Client: Which surface of the target does the binder cover?

Consultant: A mostly helical, largely hydrophobic patch on a DUF6973 domain-containing protein from Profundicola chukchiensis. Every structure and outcome here is a prediction, with no binding measurements behind it.

Client: The target sequence is: MLFLLFSRPHLIPFIAFATLETMHISDKKFDDHSLDTKSNAYKHALWNILIAYHIQLFYRTPQEALNRTKRITDMHEECFKNKPEAEAMDLANNEIGRDIYLKAYEEFNRKPKKKILLQHLSAEQDSFIYLED

The starting minibinder is: EDEYEELLELLEEFEEDEDIDIDEDLFDYLKSNVKFLKELEKESPEDKELNFLFRIILLAIAKRIYKIIKDNPKAEPLKKKIEKFIKKYKKKYQ

The predicted pose of the binder on its target:
Amino acid sequence: MLFLLFSRPHLIPFIAFATLETMHISDKKFDDHSLDTKSNAYKHALWNILIAYHIQLFYRTPQEALNRTKRITDMHEECFKNKPEAEAMDLANNEIGRDIYLKAYEEFNRKPKKKILLQHLSAEQDSFIYLED
Amino acid sequence: EDEYEELLELLEEFEEDEDIDIDEDLFDYLKSNVKFLKELEKESPEDKELNFLFRIILLAIAKRIYKIIKDNPKAEPLKKKIEKFIKKYKKKYQ
């Protein structure tokens, strides 16, 4: 975990920003403060979206930003291990977020605006949340 | 002194300069995120440890702006202002 960030310490403030944003946005969307699977799925997807969105400043392609994002969020799952079922669900929702970012980037052929990413997440949430695993 | 507004004013001054050839999407990114960071601080104004983290993030944003413009000769006045902002707050926060 910690040692993978030594080579790229300049990303740490932006990863922290993405984490703070994820909690803020998710808390406003899920006012009942419940820790249900919908809130958790949304948080994991959004977190990957916002990490990629911020660190894209340092990478030319979405693939580079998303590869780094995947390493960061995979490392988080490894360091904070859960039950196998919960870990599998978290990893799946992490990938959903990265796919949303990639599709938005490819649609506009440029770095997507945060508002557009949130709109895409809301649309995808309706499709996947009722299928929860 | 409101460090968020100081940086936002610099970004707006830079955006208004027609000689500076920088991507409009980059300005939108920078301004929107400085504004959002200020919004986050307003929700927990008395949490000093969290507010310190917000300032570190703000400084990181300013440093990224500086790196993007440092080799653009048309951006020299803004480069000096950003550098001054960074030096002022780097000493304060390490």
């Amino acid at each position: 975990m910690l040692f993978l960030l030594f080579s790229r310490p300049h990303l740490i403030p932006f990863i922290a920003f993405a984490t703070l944003e994820t909690m803020h946005i998710s808390d406003k969307k899920f006012d009942d403060h419940s820790l249900d699977t919908k809130s958790n799925a949304y948080k994991h997807a959004l977190w990957n979206i916002l990490i990629a969105y911020h660190i894209q400043l340092f990478y030319r392609t979405p693939q580079e930003a998303l590869n780094r994002t995947k390493r960061i969020t995979d490392m988080h799952e490894e360091c904070f291990k859960n039950k196998p079922e919960a870990e599998a669900m978290d990893l799946a929702n992490n990938e959903i977020g990265r796919d949303i970012y990639l599709k938005a980037y490819e649609e506009f052929n440029r770095k997507p605006k945060k508002k557009i990413l949130l709109q895409h997440l809301s649309a995808e949430q309706d499709s996947f949340i009722y299928l929860e695993d | 002194e409101d460090e968020y507004e100081e940086l936002l004013e610099l970004l707006e001054e830079f955006e208004e300069d027609e000689d500076i050839d920088i991507d409009e999407d980059l300005f939108d990114y920078l301004k929107s995120n400085v504004k959002f960071l200020k919004e986050l601080e307003k929700e927990s104004p008395e949490d000093k440890e969290l507010n310190f983290l917000f300032r570190i993030i703000l400084l990181a944003i300013a440093k990224r702006i500086y790196k993007i413009i440092k080799d653009n000769p048309k951006a020299e006045p803004l480069k000096k202002k950003i550098e001054k902002f960074i030096k002022k707050y780097k000493k304060k926060y390490q």

What is the expected affinity change for L50K/L53F?

Consultant: A decrease. On binder helix 3, L53 rests against target L20 and L50 grazes it. Neither replacement holds a steady contact, so lost hydrophobic cover may be the cost, though the two mutations can't be separated.

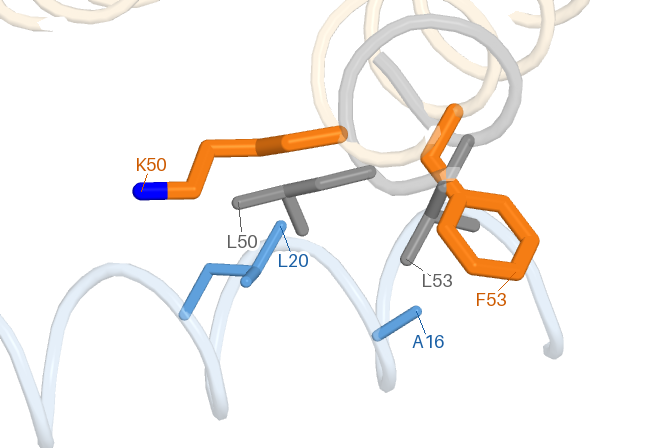
L50K/L53F near target A16 and L20, with old side chains gray, new ones orange and target residues blue. The close-ups each come from a single predicted structure, whose polar contacts are dashed; the discussion ignores those that don't recur across predictions.

Client: I need a binder at least as good as the current lead. Does L53M clear that bar?

Consultant: Yes, it is predicted to match it. Methionine, flexible and similarly hydrophobic, keeps leucine's contact with target L20. With no gain, the starting design stays.

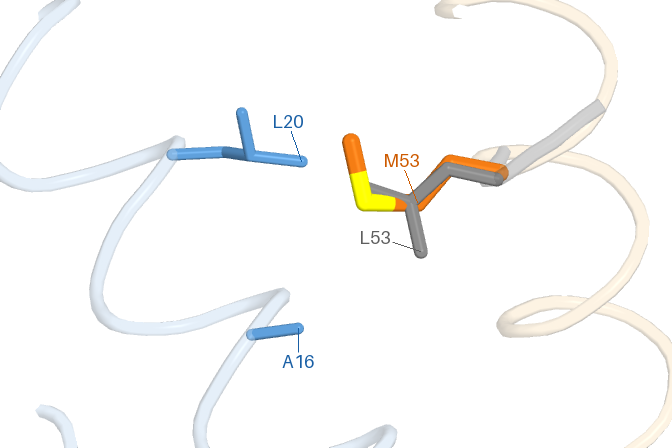
L53M near target A16 and L20.

Client: What's L26A likely to do to binding?

Consultant: Likely diminish it. L26, on binder helix 2, only brushes target L57, and alanine loses even that. So faint a contact hardly explains the drop.

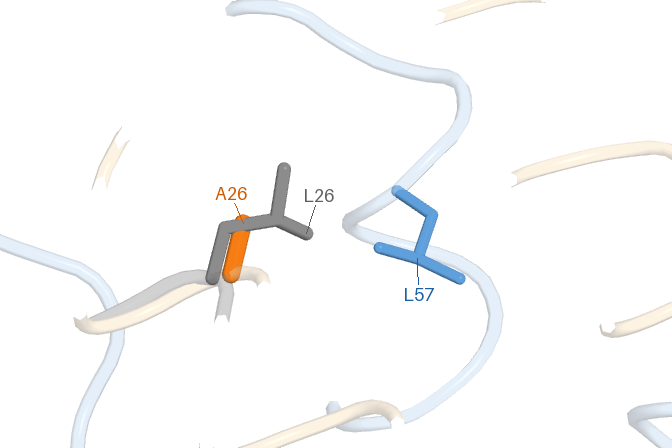
L26A near target L57.

Client: Predict the direction in which N33S/F36L shifts affinity.

Consultant: Downward, likely steeply. On helix 2, N33 lies against target F17 and hydrogen-bonds to target Y53 and K114, while F36 covers target F17, E21, H24 and I25. With both shrunk, no reliable binding arrangement emerges.

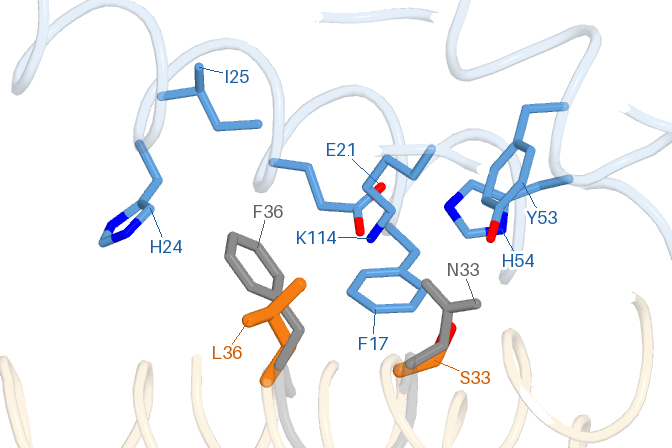
N33S/F36L laid onto the earlier pose, near target F17, E21, H24 and Y53.

Client: Does E1M/Y29Q/N33S give better affinity than the current lead?

Consultant: No, far poorer predicted affinity. Binder E1 has no steady contact, but Y29, on helix 2, nestles against target Y53, H54, L57 and K111 and hydrogen-bonds to H54. The mutant, which also changes N33, has no trustworthy placement.

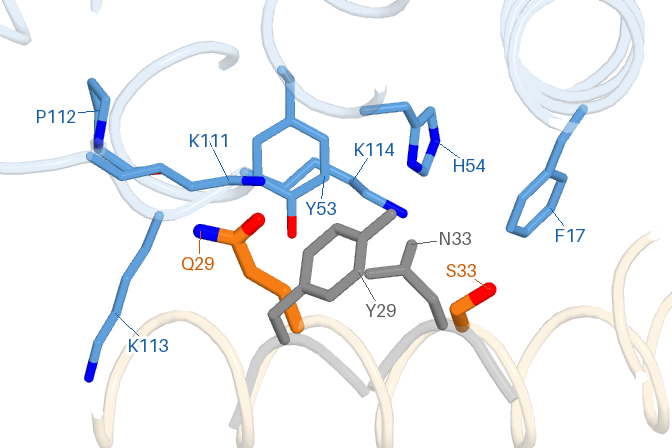
Y29Q/N33S laid onto the earlier pose, near target F17, Y53, H54 and K111.

Client: What affinity change is expected for I68L?

Consultant: A decrease. Neither residue at this helix 3 position steadily touches the target, so the contacts offer no explanation.

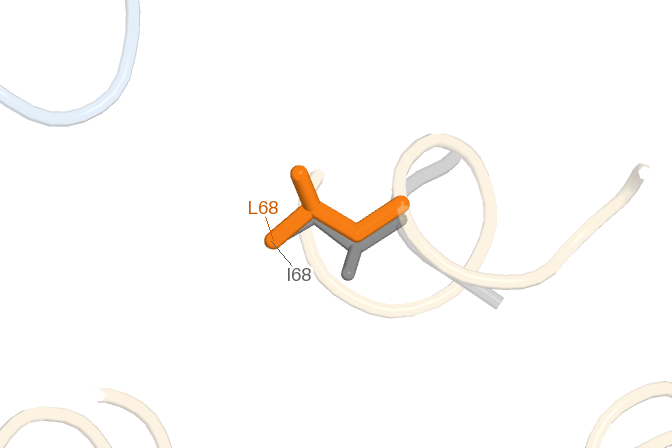
I68L, with no target residue close enough to draw.

Client: Is L53W at least as good as the current lead?

Consultant: Yes, it is predicted to surpass it, and becomes the current lead. Tryptophan trades target L20 for I12 and A16, and binder I56 gains contact with target P13. The large ring probably reaches hydrophobic surface that leucine and methionine miss. Aromaticity alone may not suffice, since phenylalanine, alongside L50K, finds no steady contact.

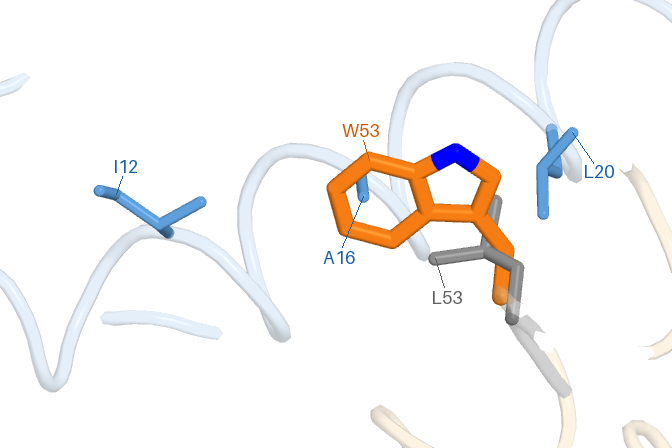
L53W near target I12, A16 and L20.

Client: What's L40T likely to do?

Consultant: Likely weaken binding. L40, on helix 2, leans on target H24, which the shorter threonine scarcely reaches. Binder E43 loses its hydrogen bond to H24 and binder N33 loses both of its own, suggesting that the helix sits less snugly.

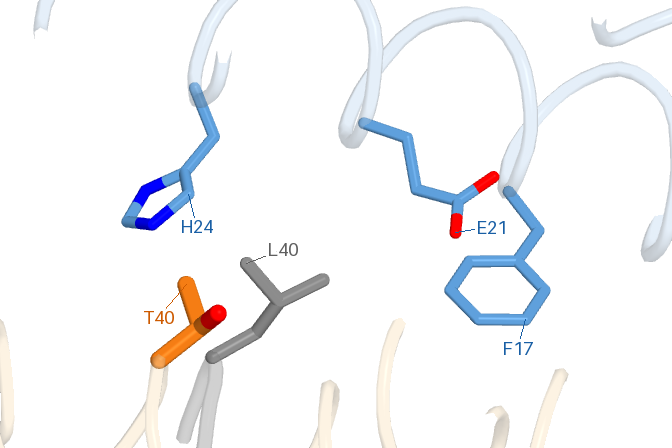
L40T near target F17, E21 and H24.

Client: Which way does N33H/E43N/R64F shift affinity?

Consultant: Likely far downward. Besides N33's hydrogen bonds, it puts at risk binder E43's bond to target H24 and salt bridge with K28. On helix 3, R64 lies against target L57 and F58 and donates a hydrogen bond to the L57 backbone, which phenylalanine cannot do. No dependable complex emerges, so blame can't be apportioned.

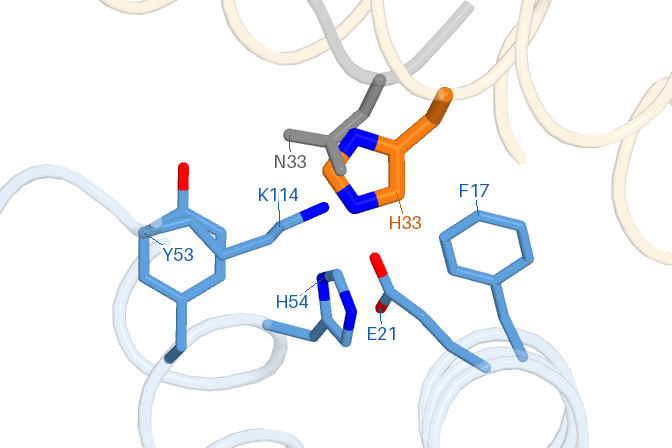
N33H near target F17, Y53 and K114.

Client: Does Y29Q/R64G/K90E improve on the current lead?

Consultant: No, predicted affinity is much poorer. Binder K90, on helix 4, has no steady contact, but Y29's ring and R64's whole side chain vanish from around target L57. How this mutant would dock is uncertain.

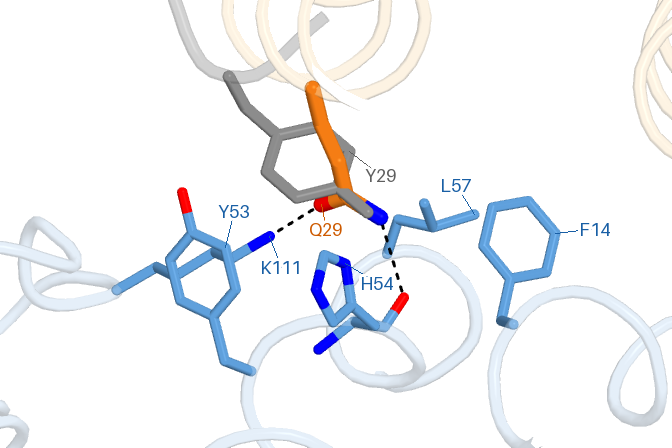
Y29Q near target Y53, H54, L57 and K111.

Client: What is the expected change for Y29Q alone?

Consultant: A large decrease. Glutamine keeps target Y53 and hydrogen-bonds to K111, but loses H54 and L57. Binder L26 closes in on target L57, yet N33's hydrogen bonds and I56's contact with target P13 disappear. In this setting, glutamine seems unable to replace the ring's broad contact.

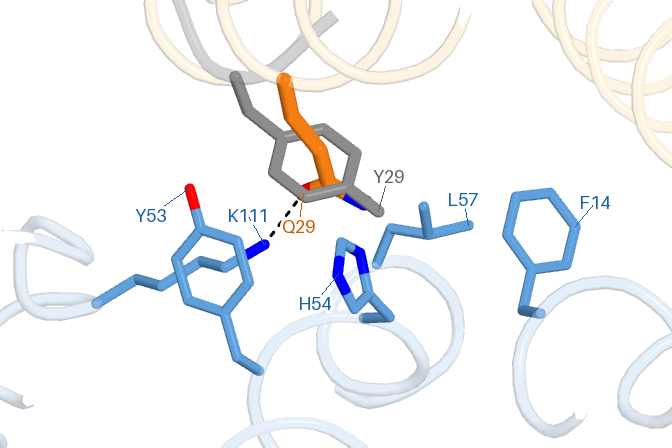
Y29Q near target Y53, H54, L57 and K111.

Client: Does L26V/L37Y/L40N at least match the current lead?

Consultant: No, it is predicted to fall far short, with no credible placement. Binder L26 skims target L57, L37 rests on target F17, and L40 on target H24. Added bulk at 37 or polarity at 40 could disturb that packing, but neither is isolated.

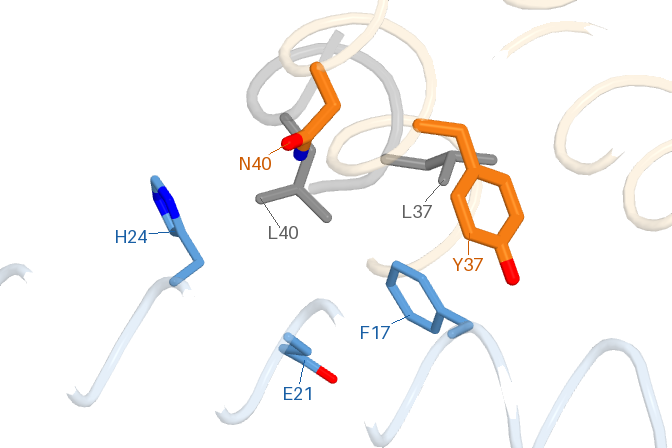
L37Y/L40N near target F17, E21 and H24.

Client: What's Y29F/L37F/L50F likely to do to binding?

Consultant: Likely diminish it greatly. Binder position 29 loses its hydroxyl, a likely partner for target H54, while rings replace the leucines beside target F17 and L20. Crowding is plausible, but the modelled complex is too uncertain to tell.

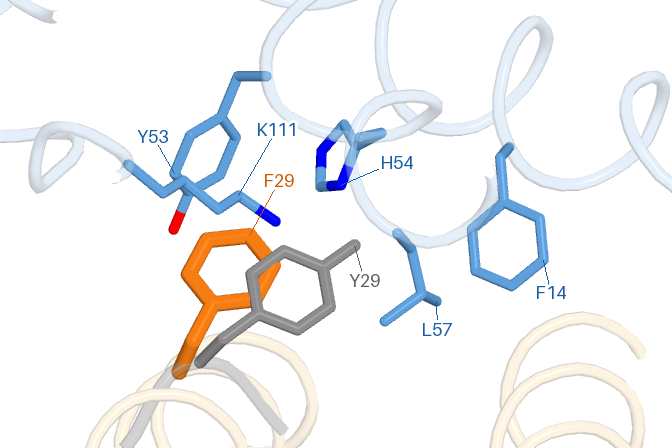
Y29F laid onto the earlier pose, near target Y53, H54 and L57.

Client: Predict the direction for D25S/L37F/A60V.

Consultant: Downward; affinity likely drops sharply. Serine cannot keep binder D25's salt bridge with target R110. Larger side chains also replace L37, against target F17, and helix 3's A60, against target P13 and F14. Without a reliable complex, any of them could be responsible.

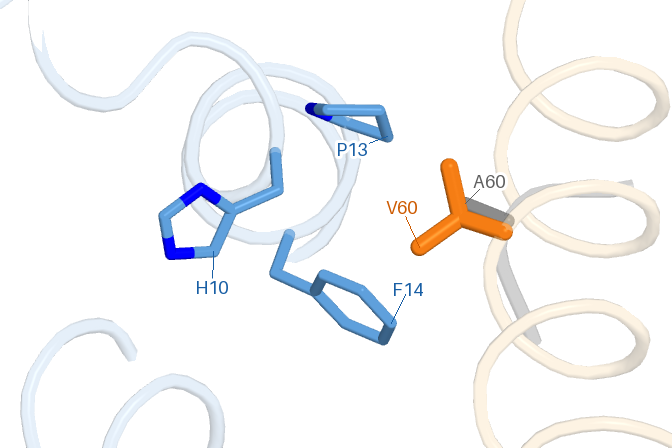
A60V laid onto the earlier pose, near target H10, P13 and F14.

Client: Does N33S alone give better affinity than the current lead?

Consultant: No, far poorer predicted affinity, and no convincing placement. Serine is probably too short to reproduce asparagine's fit against target F17 and its reach toward Y53 and K114. This mutation could by itself account for the earlier losses that include it.

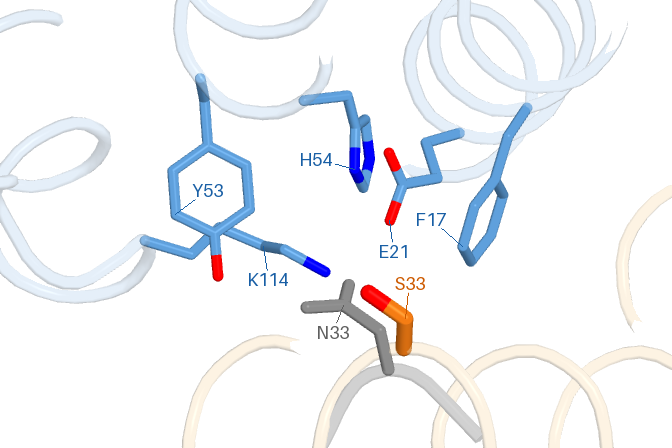
N33S laid onto the earlier pose, near target F17, Y53 and K114.

Client: What is the expected affinity change for Y29Q/A60G/D71N?

Consultant: An increase, making this the current lead. Q29 touches target Y53 and hydrogen-bonds to K111 and to both the side chain and backbone of H54. G60 only grazes target P13 and F14, and N71, in a binder loop, has no steady contact. Binder L26, L30 and I57 gain contacts with target L57, F14 and A16, respectively, although N33 and E43 lose their hydrogen bonds.

Since Y29Q alone is predicted to hurt, one or both companions must matter. Glycine may let the helices settle differently, but that is an inference.

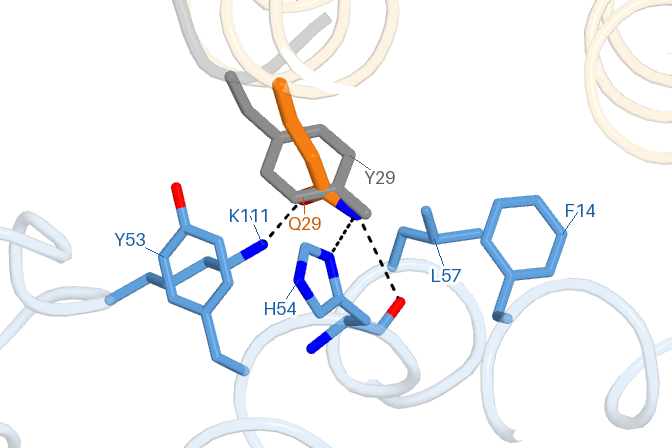
Y29Q near target F14, Y53, H54 and K111.

Client: Does L37I/I57V hold up against the current lead?

Consultant: No, it is predicted to fall far short. Binder I37 still meets target F17. On helix 3, I57 spans target P13, A16 and F17, whereas valine, one carbon smaller, keeps only F17. That gap is the likelier cause, though L37I may contribute.

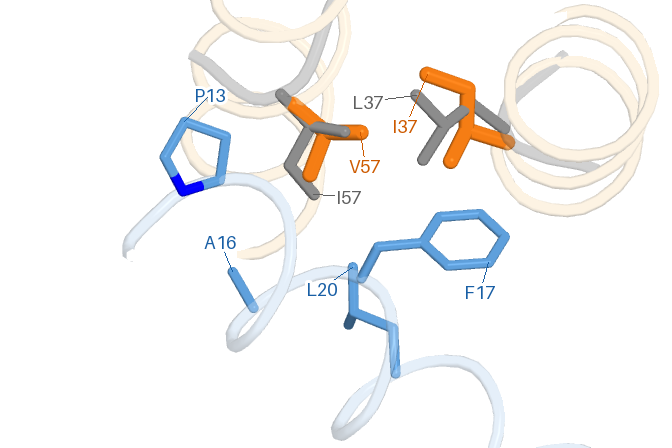
L37I/I57V near target P13, A16, F17 and L20.

Client: What's L26A/K67R likely to do to binding?

Consultant: Likely enhance it, so both mutations are kept. Binder A26 retreats from target L57, and position 67, on helix 3, has no steady contact before or after. Binder Q29 now meets target L57 and binder I61 meets target F14, while R64 stops packing against L57. Alanine may leave room for this rearrangement, but L26A is predicted to hurt the starting design, so background or K67R matters.

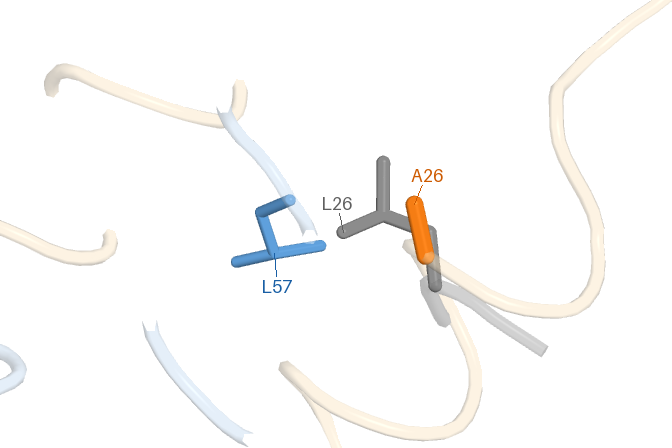
L26A near target L57.

Client: Which design is best overall?

Consultant: The one carrying L26A/Y29Q/L53W/A60G/K67R/D71N. It is predicted to bind far better than the start, with a confidently modelled interface.

Its sequence is: EDEYEELLELLEEFEEDEDIDIDEDAFDQLKSNVKFLKELEKESPEDKELNFWFRIILLGIAKRIYRIIKNNPKAEPLKKKIEKFIKKYKKKYQ

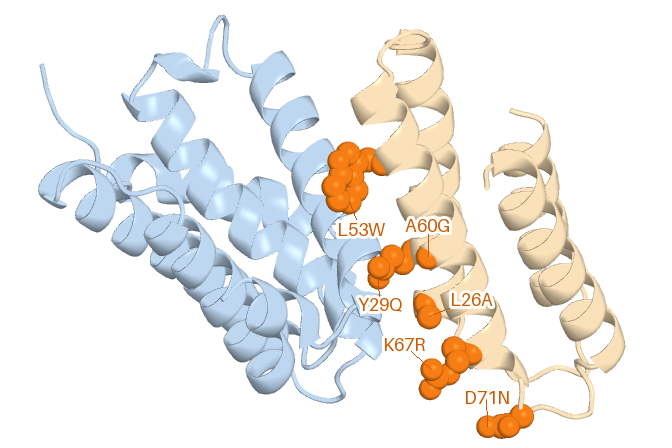
The final complex, with the target pale blue, the binder pale orange and side chains that differ from the start as orange spheres.

Client: What does this target want from a binder?

Consultant: The predictions favor hydrophobic cover around target F17, supplied by binder F36, L37 and I57, with asparagine at 33 even when its hydrogen bonds are absent. They favor tryptophan at binder 53 against target A16, and leucine at 40 against target L20 and H24. Binder F54 also covers L20, while L30 and I61 cover target F14.

For polar contacts, the best design has binder R64 bonding to the target L57 backbone and Q29 to target H54 and K111. Glutamine there is favored over tyrosine only in company with A60G/D71N.

The predictions argue against serine at binder 33, threonine at 40 and leucine at 68. Aromatics at 37 and trimming 36, 57 or 64 also look risky, though those appear only in combinations.